This site poses a mixed chemical problem. Its strands offer a binder leucine, isoleucine and valine side chains to cover, but histidines, an aspartate and arginines lie close by, and the loops add a tryptophan, a cysteine and exposed backbone. A good partner must bury the nonpolar parts without leaving the polar and charged ones poorly matched. The target is a flavin reductase-like, FMN-binding protein from Actinomycetes, and the sequence shown may be only one domain of it. The binder is a 72-residue miniprotein that uses a helix and neighboring strands. All structures and binding outcomes here are computed, not measured.

Target sequence: MCGRWATGVAVVTGRDTDGSPLGMAVNSFTSLSLTPPLILFCPGLSSSTWPGIRATGRFAVNILGAEQAALAGAFARSGGPKFDGVELDSLPDGLPALRGAIARLVCDIEEIHPGGDHEIVVGRVTHTVQDERPPLLFYRGRTSPMTSS

Starting binder sequence: DDEYRVEIEEYRLDRKTMTPKQIRKAIIGLVKDFMAESSSPDPDYEVVMDRINVFEEGDYTYVGLLRVRRRR

Predicted structure:
């Protein structure tokens, strides 16, 4: 039962209008559809980061690897220098990606729905980059490496 | 011990009787209700994790909703 609820840790990245990288950890990321390829996540309305990403209409989803727990913590915190010491790659259209992420999904915002103190963002996946390394799992308020079978 | 409270809901959507568009609409509706409930204040506990899991198995699409609260 509980194993079905262990999910990969995701960081949503984008660029502000001044070219600065933006990033936020998300707790509510999931696949929504394969055809068309859609994902869903729910950013909080109090996020200082989401408005900048929202304004551009594009974002990347970075699925973190087992060795990236510190990175997950950095992007879960409110404020502060999230990108200090963080190595970035460039994705199509100049979107920043977290180096070492095991998967990266480039998305256009497809739909936004109201959801109380959150929004519900549907993203259409336009590009993917994947790696076969183990994901970082979030389970019972902590992160741990997923053991592959 | 009541340091954490875990709430789990699971819904089953029948792909034999629902179109892909109906399935997506149902998922979005379930997520809307879930996120609206998350904004409800609780004086003793704070939400520290919400998870939404959508997967297909057999003729069904499952929607799982998980909320973890931690004592303030």
């Amino acid at each position: 039962m509980c194993g079905r609820w262990a999910t990969g840790v995701a960081v949503v990245t984008g660029r502000d209008t001044d070219g600065s990288p933006l990033g936020m950890a998300v707790n509510s990321f999931t696949s929504l559809s394969l055809t068309p390829p859609l994902i869903l996540f729910c950013p909080g309305l109090s996020s200082s980061t989401w408005p900048g990403i929202r304004a551009t209409g594009r974002f990347a989803v970075n699925i973190l690897g087992a060795e990236q727990a510190a990175l997950a913590g950095a992007f879960a915190r409110s404020g502060g220098p999230k990108f200090d010491g963080v190595e970035l790659d460039s994705l199509p259209d100049g979107l920043p990606a977290l180096r070492g992420a095991i998967a990266r999904l480039v998305c256009d915002i497809e739909e936004i729905h109201p959801g109380g103190d959150h929004e519900i963002v549907v993203g259409r996946v336009t590009h993917t980059v994947q790696d076969e390394r183990p994901p970082l799992l979030f389970y019972r308020g902590r992160t741990s490496p997923m053991t592959s079978s | 011990d009541d340091e954490y409270r875990v709430e789990i809901e699971e819904y089953r959507l029948d792909r034999k009787t629902m179109t892909p568009k109906q399935i997506r609409k149902a998922i979005i509706g379930l997520v809307k209700d879930f996120m609206a409930e998350s904004s409800s204040p609780d004086p003793d506990y704070e939400v520290v994790m919400d998870r939404i899991n959508v997967f297909e198995e057999g003729d069904y699409t499952y929607v799982g909703l998980l909320r973890v609260r931690r004592r303030r």

In the starting design, binder helix residues Ile27, Ile28, Val31, Lys32 and Met35 cover the target's Leu32, Leu40, His113 and Ile120 and their surroundings. Binder strand 2, from Met49 to Glu57, runs past the target's Arg4, Trp5, Asn27 and Thr30. Each design below alters the template, meaning the best design so far, and replaces it only by scoring higher.

The first design puts histidine in place of Asn53, on binder strand 2. Asn53 packs against the target's Trp5, and its side chain hydrogen-bonds to the backbone of Arg4. The substitution scores level with the template, which stays. His53 loses the hydrogen bond but still packs on Trp5, and that shared contact may be why little changes.

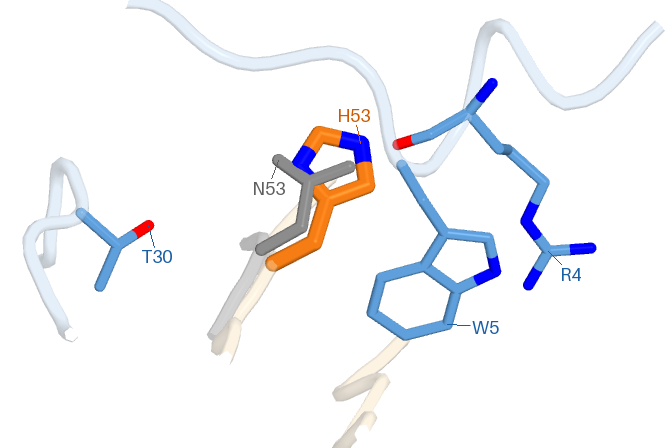
Histidine in place of Asn53, with the old side chain in gray, the new one in orange and the target's Arg4, Trp5 and Thr30 in blue. These views use one predicted model apiece and draw its polar contacts as dashes; the description keeps to bonds found in a majority of the models.

Next come three substitutions together: glycine in place of Lys32 on the helix, phenylalanine in place of Met49 on strand 2, and phenylalanine in place of Leu65 on strand 3. Lys32 packs on the target's Ile120, Met49 on its Phe138, and Leu65 only grazes Trp5. Predicted binding is essentially unchanged, and the template stands. Gly32 keeps only slight contact with Pro114 and Ile120, while Phe49 still packs on Phe138. Any separate gains or losses are hidden in the combination.

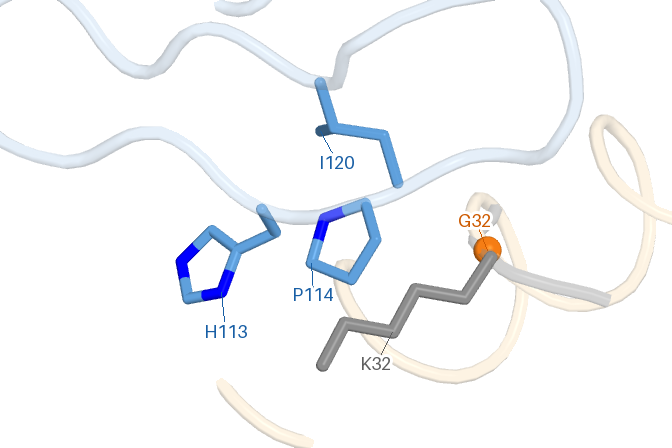
Glycine in place of Lys32, near the target's His113, Pro114 and Ile120.

Another triple design has asparagine in place of Arg24 and leucine in place of Met35, both on the helix, plus arginine in place of Asn53. Arg24 lightly touches the target's Ser33, Thr35, Pro36 and Leu38; Met35 packs on Cys42, Gly115 and His118; Asn53 makes the contacts already described. The design is expected to bind about as well as the template, which is kept. Leu35 adds contact with Ile120, and Arg53 keeps both of Asn53's interactions. However, the binder shifts, and its Glu57 loses a salt bridge with the target's Arg4, so gains and losses may offset each other.

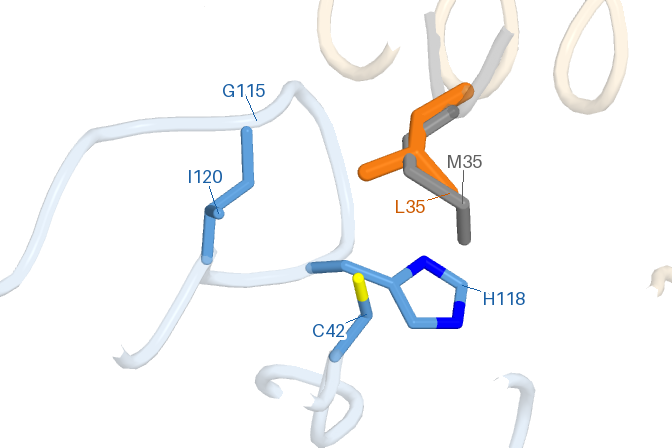
Leucine in place of Met35, facing the target's Cys42, Gly115, His118 and Ile120.

Two aromatic substitutions on strand 2 follow: phenylalanine in place of Met49, which packs on the target's Phe138, and tyrosine in place of Phe55, which packs on Arg4. The score barely differs from the template's, so neither is carried forward. The model does not settle on a reliable placement for this design, and its contacts cannot explain the result.

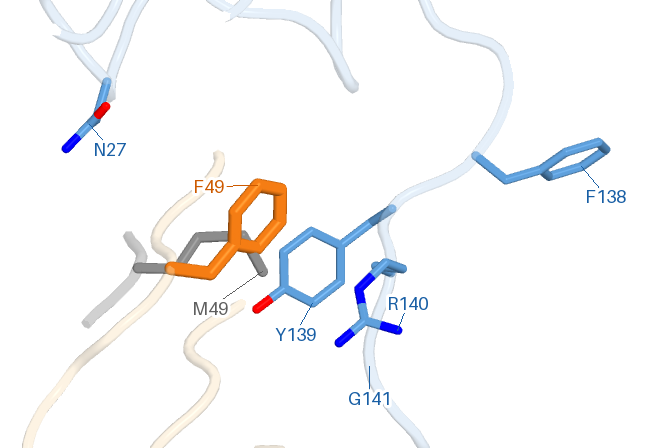
Phenylalanine in place of Met49, with the target's Asn27, Phe138, Tyr139, Arg140 and Gly141.

Phenylalanine now takes the place of Asp50, on strand 2, where the aspartate only brushes the target's Asn27 and Ser28. This design scores above the template and replaces it. Phe50 packs on Ser28, Cys42 and His118, and binder Ser39 gains hydrogen bonds to Asp117. A likely reason is that a large aromatic side chain covers this patch better than a short, charged one.

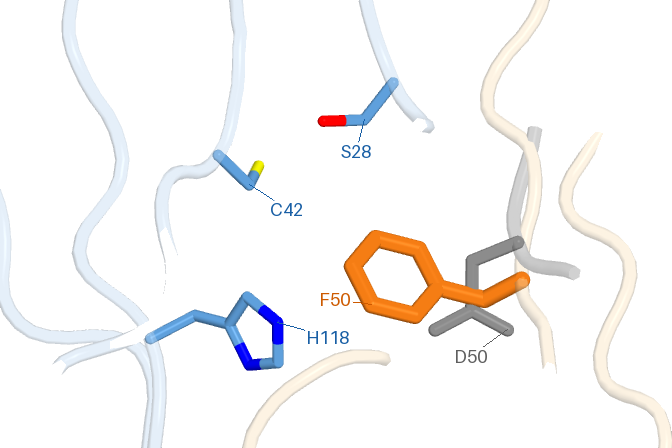
Phenylalanine in place of Asp50, beside the target's Ser28, Cys42 and His118.

With Phe50 in the template, a triple design places glutamate there, glycine in place of Arg51, and valine in place of Gly64 on strand 3. Phe50 has the contacts just described, Arg51 packs on the target's Asn27 and Phe138, and Gly64 scarcely reaches Trp5. The combination is predicted to weaken binding, and the template is retained. No dependable pose emerges. Losing the aromatic ring at 50 may contribute, but the three effects cannot be separated.

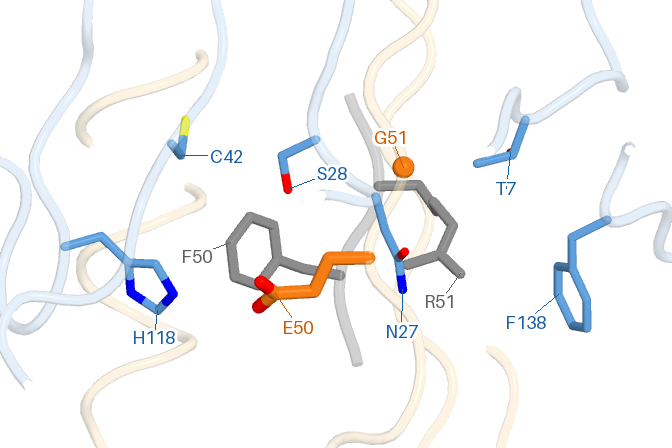
Glutamate in place of Phe50 and glycine in place of Arg51, near the target's Thr7, Asn27, Ser28, Cys42, His118 and Phe138.

Tryptophan in place of Phe55 tests the far part of strand 2, where the phenylalanine has no steady contact with the target in the current template. Predicted binding holds steady, and Phe55 stays. Trp55 finds no lasting contact either, although the binder's pose shifts. A side chain that is not engaged plausibly has little influence.

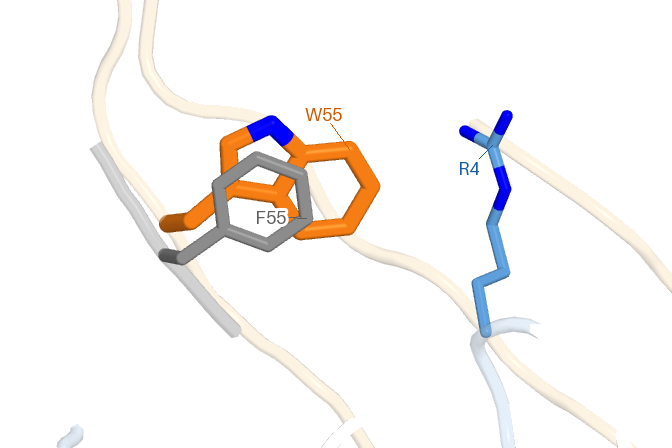
Tryptophan in place of Phe55, with the target's Arg4.

The same position next receives methionine in place of Phe55, exchanging an aromatic ring for a flexible nonpolar chain. Again the design is on a par with the template, which remains in use. Met55 also lacks steady contact with the target, in keeping with a position that tolerates different side chains.

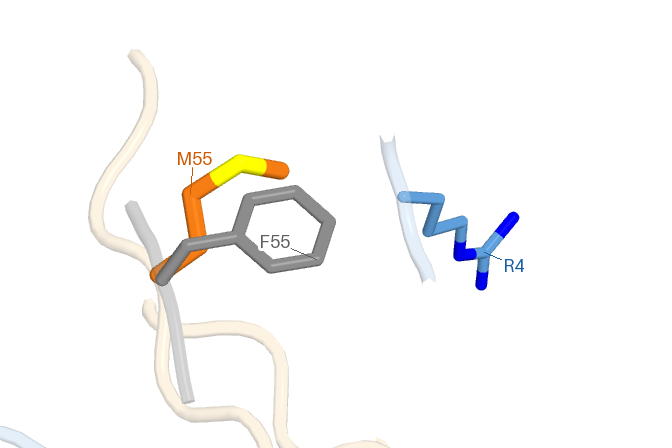
Methionine in place of Phe55, with the target's Arg4.

On strand 1, tyrosine goes in place of Glu7, a residue without steady contact with the target. The substitution is predicted to improve binding, and Tyr7 joins the template. Yet Tyr7 makes no steady contact of its own, so the interface does not explain the gain.

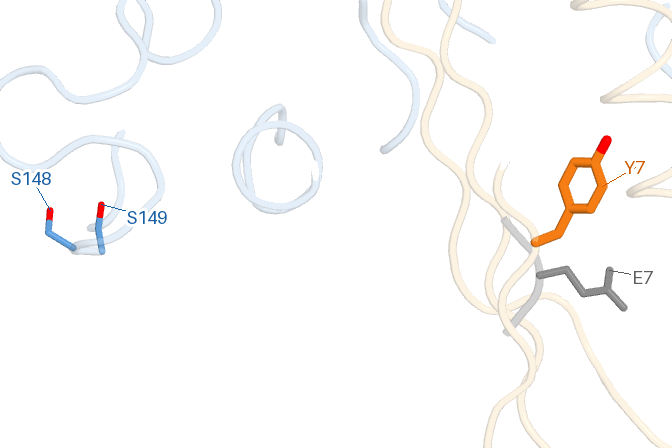
Tyrosine in place of Glu7, with the target's Ser148 and Ser149.

Three substitutions are then combined: isoleucine in place of Glu10 on strand 1, leucine in place of Met35, and tyrosine in place of Arg51. Glu10 has no steady contact; Met35 packs on the target's Cys42, Gly115, His118 and Ile120; Arg51 packs on Trp5 and Asn27 and hydrogen-bonds to the backbone of Asn27. The design scores far below the template and is dropped. Its modelled placement is unreliable, so the large loss cannot be assigned to any one substitution.

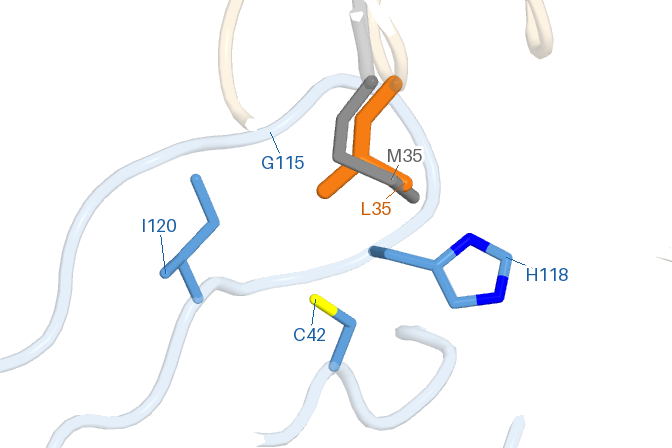
Leucine in place of Met35, with the target's Cys42, Gly115, His118 and Ile120.

Leucine in place of Met35 returns, this time with glutamate in place of Val6 on strand 1. Val6 has no steady contact with the target, while Met35 packs as before. The pair is expected to be a stronger binder, and both substitutions are carried forward. Glu6 forms a salt bridge with the target's Arg140, and Leu35 keeps all four of Met35's contacts. Opposite charges meeting at position 6 may help, although the design does not separate the two changes, and binder Ser39 loses its contacts with Gly116 and Asp117.

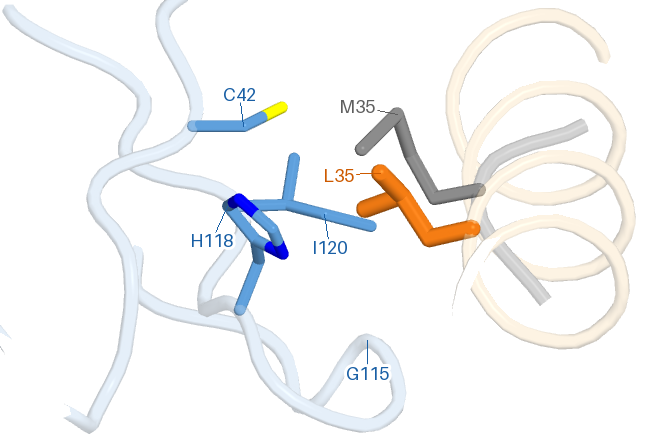
Leucine in place of Met35, packed near the target's Cys42, Gly115, His118 and Ile120.

Glycine in place of Arg51 is now tried alone. The arginine packs on the target's Trp5 and Thr7 and hydrogen-bonds to Thr7. Despite those contacts, the substitution is predicted to boost binding, and Gly51 enters the template. It only skims Thr7, Asn27 and Ser28. Elsewhere, binder Ile28 gains packing on Leu32, Met49 on Thr7, and Arg67 a salt bridge with Asp117. Removing a bulky, charged side chain may let its neighbors fit better.

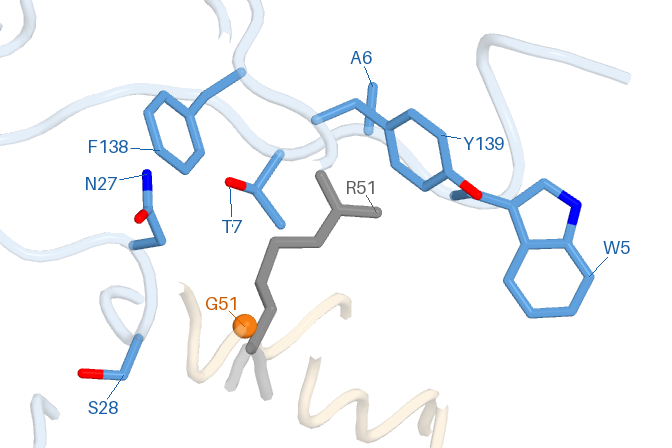
Glycine in place of Arg51, among the target's Trp5, Ala6, Thr7, Asn27, Ser28, Phe138 and Tyr139.

A double design puts alanine in place of Lys32, which lightly touches the target's His113, Pro114 and Ile120, and lysine in place of Gly64, which has no steady contact. It scores below the template, which stands. Ala32 still makes slight contacts, and Lys64 packs on Trp5, but binder Glu10 loses a salt bridge with Arg4 and Ile28 its packing on Leu32. Those losses may matter more than the new contact, though the design leaves the two substitutions entangled.

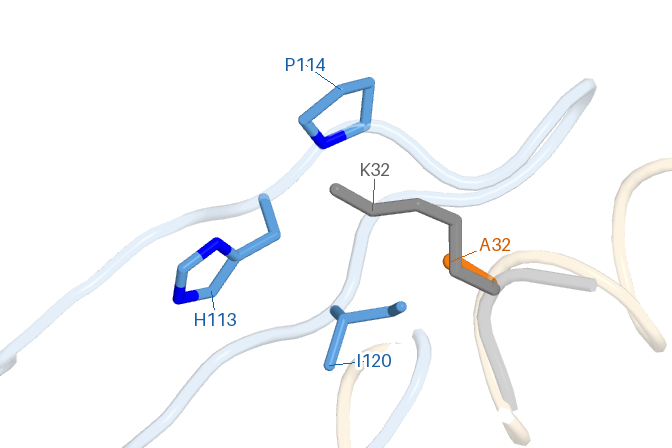
Alanine in place of Lys32, near the target's His113, Pro114 and Ile120.

Lysine in place of Gly64 by itself removes that ambiguity for strand 3. The glycine again starts without steady contact. Alone, the substitution is predicted to impair binding, so Gly64 is retained. Lys64 packs on the target's Trp5, but the Glu10 salt bridge with Arg4 disappears, as does packing by binder Ile28 on Leu32 and Phe50 on Ser28. One new contact apparently does not repay the disturbance.

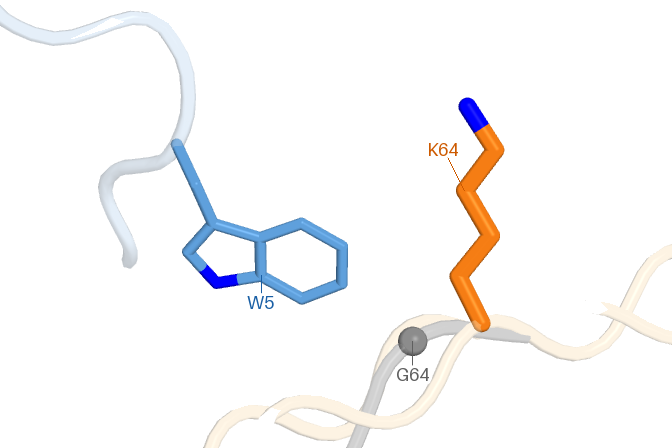
Lysine in place of Gly64, beside the target's Trp5.

Arginine in place of Asn53 is also tested alone, at a time when the asparagine has no steady contact with the target. It is predicted to diminish binding and is not kept. Arg53 packs on Trp5, but binder Phe50 gives up its packing on Ser28 and Cys42, and Val54 its packing on Thr30. Loss of that nonpolar contact is a plausible cause.

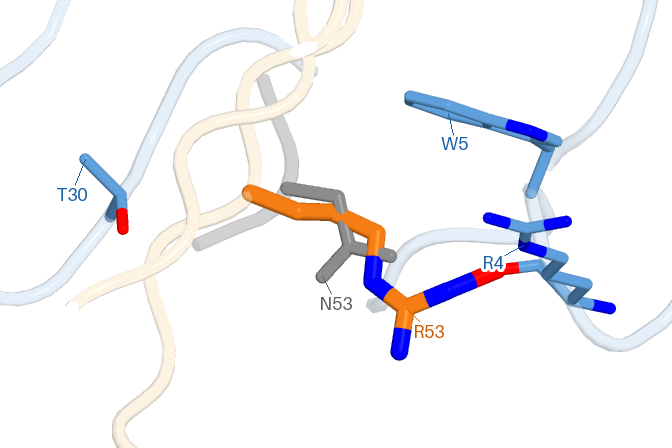
Arginine in place of Asn53, with the target's Arg4, Trp5 and Thr30.

The same arginine in place of Asn53 is then joined by glutamate in place of Ala36 on the helix and valine in place of Ile52 on strand 2. Ala36 and Asn53 lack steady contact, while Ile52 packs on the target's Ser28 and Thr30 and pairs with Asn27 through its backbone. This combination scores above the template, and all three substitutions are adopted. Glu36 packs on Gly115, Val52 preserves Ile52's contacts, Arg53 packs on Trp5, and binder Lys32 gains a hydrogen bond to the backbone of Pro114. The added contacts may help together, but no single substitution can claim the gain.

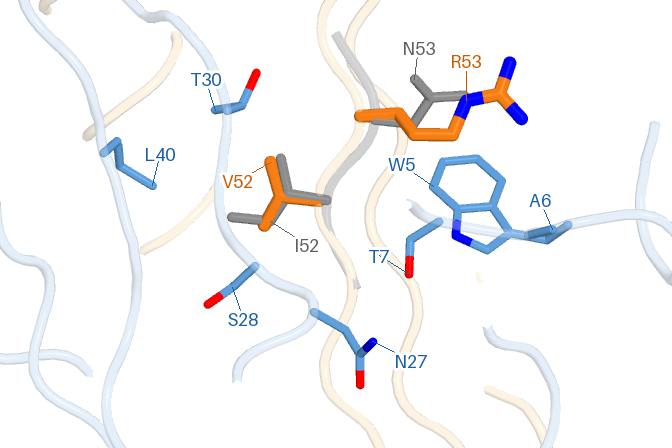
Valine in place of Ile52 and arginine in place of Asn53, near the target's Trp5, Ala6, Thr7, Asn27, Ser28, Thr30 and Leu40.

Glutamine in place of Glu6 removes a negative charge that forms a salt bridge with the target's Arg140; the glutamate also hydrogen-bonds to Tyr139. Even so, predicted binding scarcely moves, and Glu6 remains. Gln6 packs on Cys2 instead, while binder Met49 loses contact with Thr7. The contacts do not show why losing the charge costs so little.

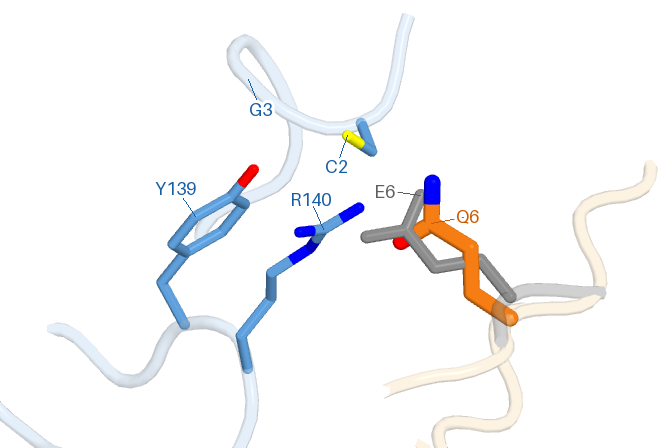
Glutamine in place of Glu6, with the target's Cys2, Gly3, Tyr139 and Arg140.

Asparagine in place of Arg53 reverses one of the adopted substitutions while leaving its companions. Arg53 packs on the target's Trp5. The design matches the template closely, and Arg53 stays. Asn53 also packs on Trp5, which may explain why the longer, charged side chain offers no clear advantage here.

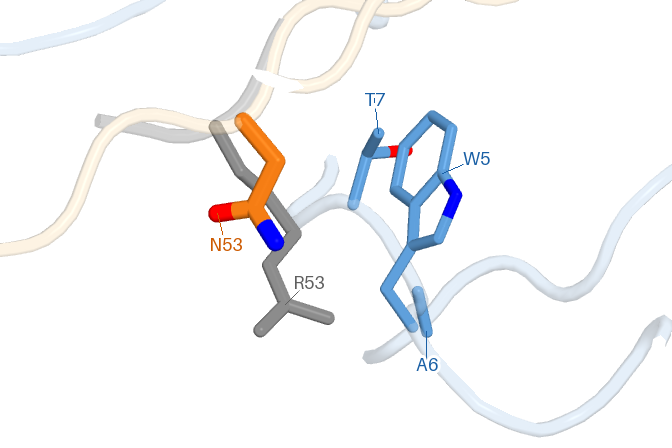
Asparagine in place of Arg53, near the target's Trp5, Ala6 and Thr7.

Finally, phenylalanine goes in place of Arg67 on strand 3, where the arginine forms a salt bridge with the target's Asp117. The substitution is predicted to weaken binding, so the template keeps Arg67. Phe67 packs on His118 but cannot replace the charge pairing with Asp117, a likely reason for the drop.

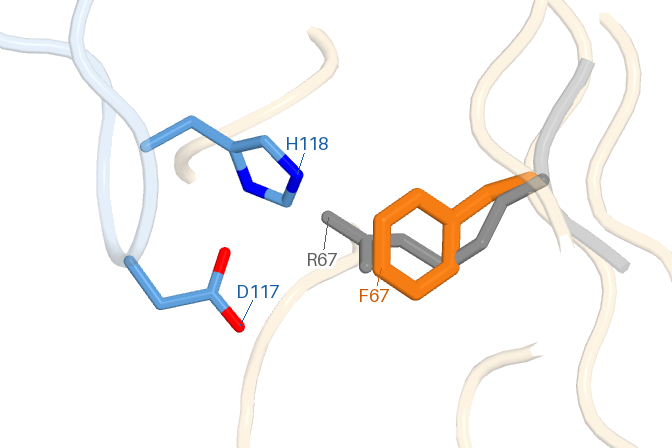
Phenylalanine in place of Arg67, with the target's Asp117 and His118.

The best design overall is therefore the one that adopted Glu36, Val52 and Arg53 together, on top of Glu6, Tyr7, Leu35, Phe50 and Gly51. It is predicted to be a far stronger binder than the starting design, with a confidently modelled interface.

Final binder sequence: DDEYREYIEEYRLDRKTMTPKQIRKAIIGLVKDFLEESSSPDPDYEVVMFGVRVFEEGDYTYVGLLRVRRRR

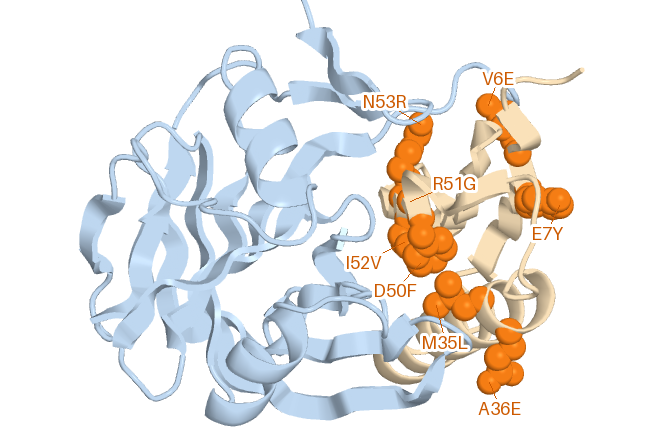
The whole final complex, with the target in pale blue, the binder in pale orange and the side chains that differ from the start as orange spheres.

For this target, the predictions favor a nonpolar helix face: binder Ile27, Ile28, Val31 and Leu35 cover the target's Leu32, Ile120 and the surface around Cys42 and His118. Leucine at 35 is compatible with the best design, but its own effect is never isolated. Lys32 can reach the backbone of Pro114, though smaller side chains there were tried only in combinations.

On strand 2, the clearest preference is a large aromatic side chain at 50, against Ser28, Cys42 and His118. Position 51 favors glycine over arginine once the surrounding interface is in place. Valine suits 52 as part of a successful combination, and position 53 depends on context: arginine alone is unfavorable in one template, yet arginine and asparagine are nearly equal in a later one. Position 55 tolerates varied side chains.

Charge is most persuasive at 67, where arginine faces Asp117 and phenylalanine is predicted to be worse. Glutamate at 6 can pair with Arg140, but glutamine does about as well. Tyrosine at 7 is favored for reasons the contacts leave open. At 64, glycine is preferable to lysine, even though lysine gains contact with Trp5. The broader caution is to avoid judging a substitution by its own new contact alone: the predictions favor additions that leave the neighboring packing and charge pairs intact.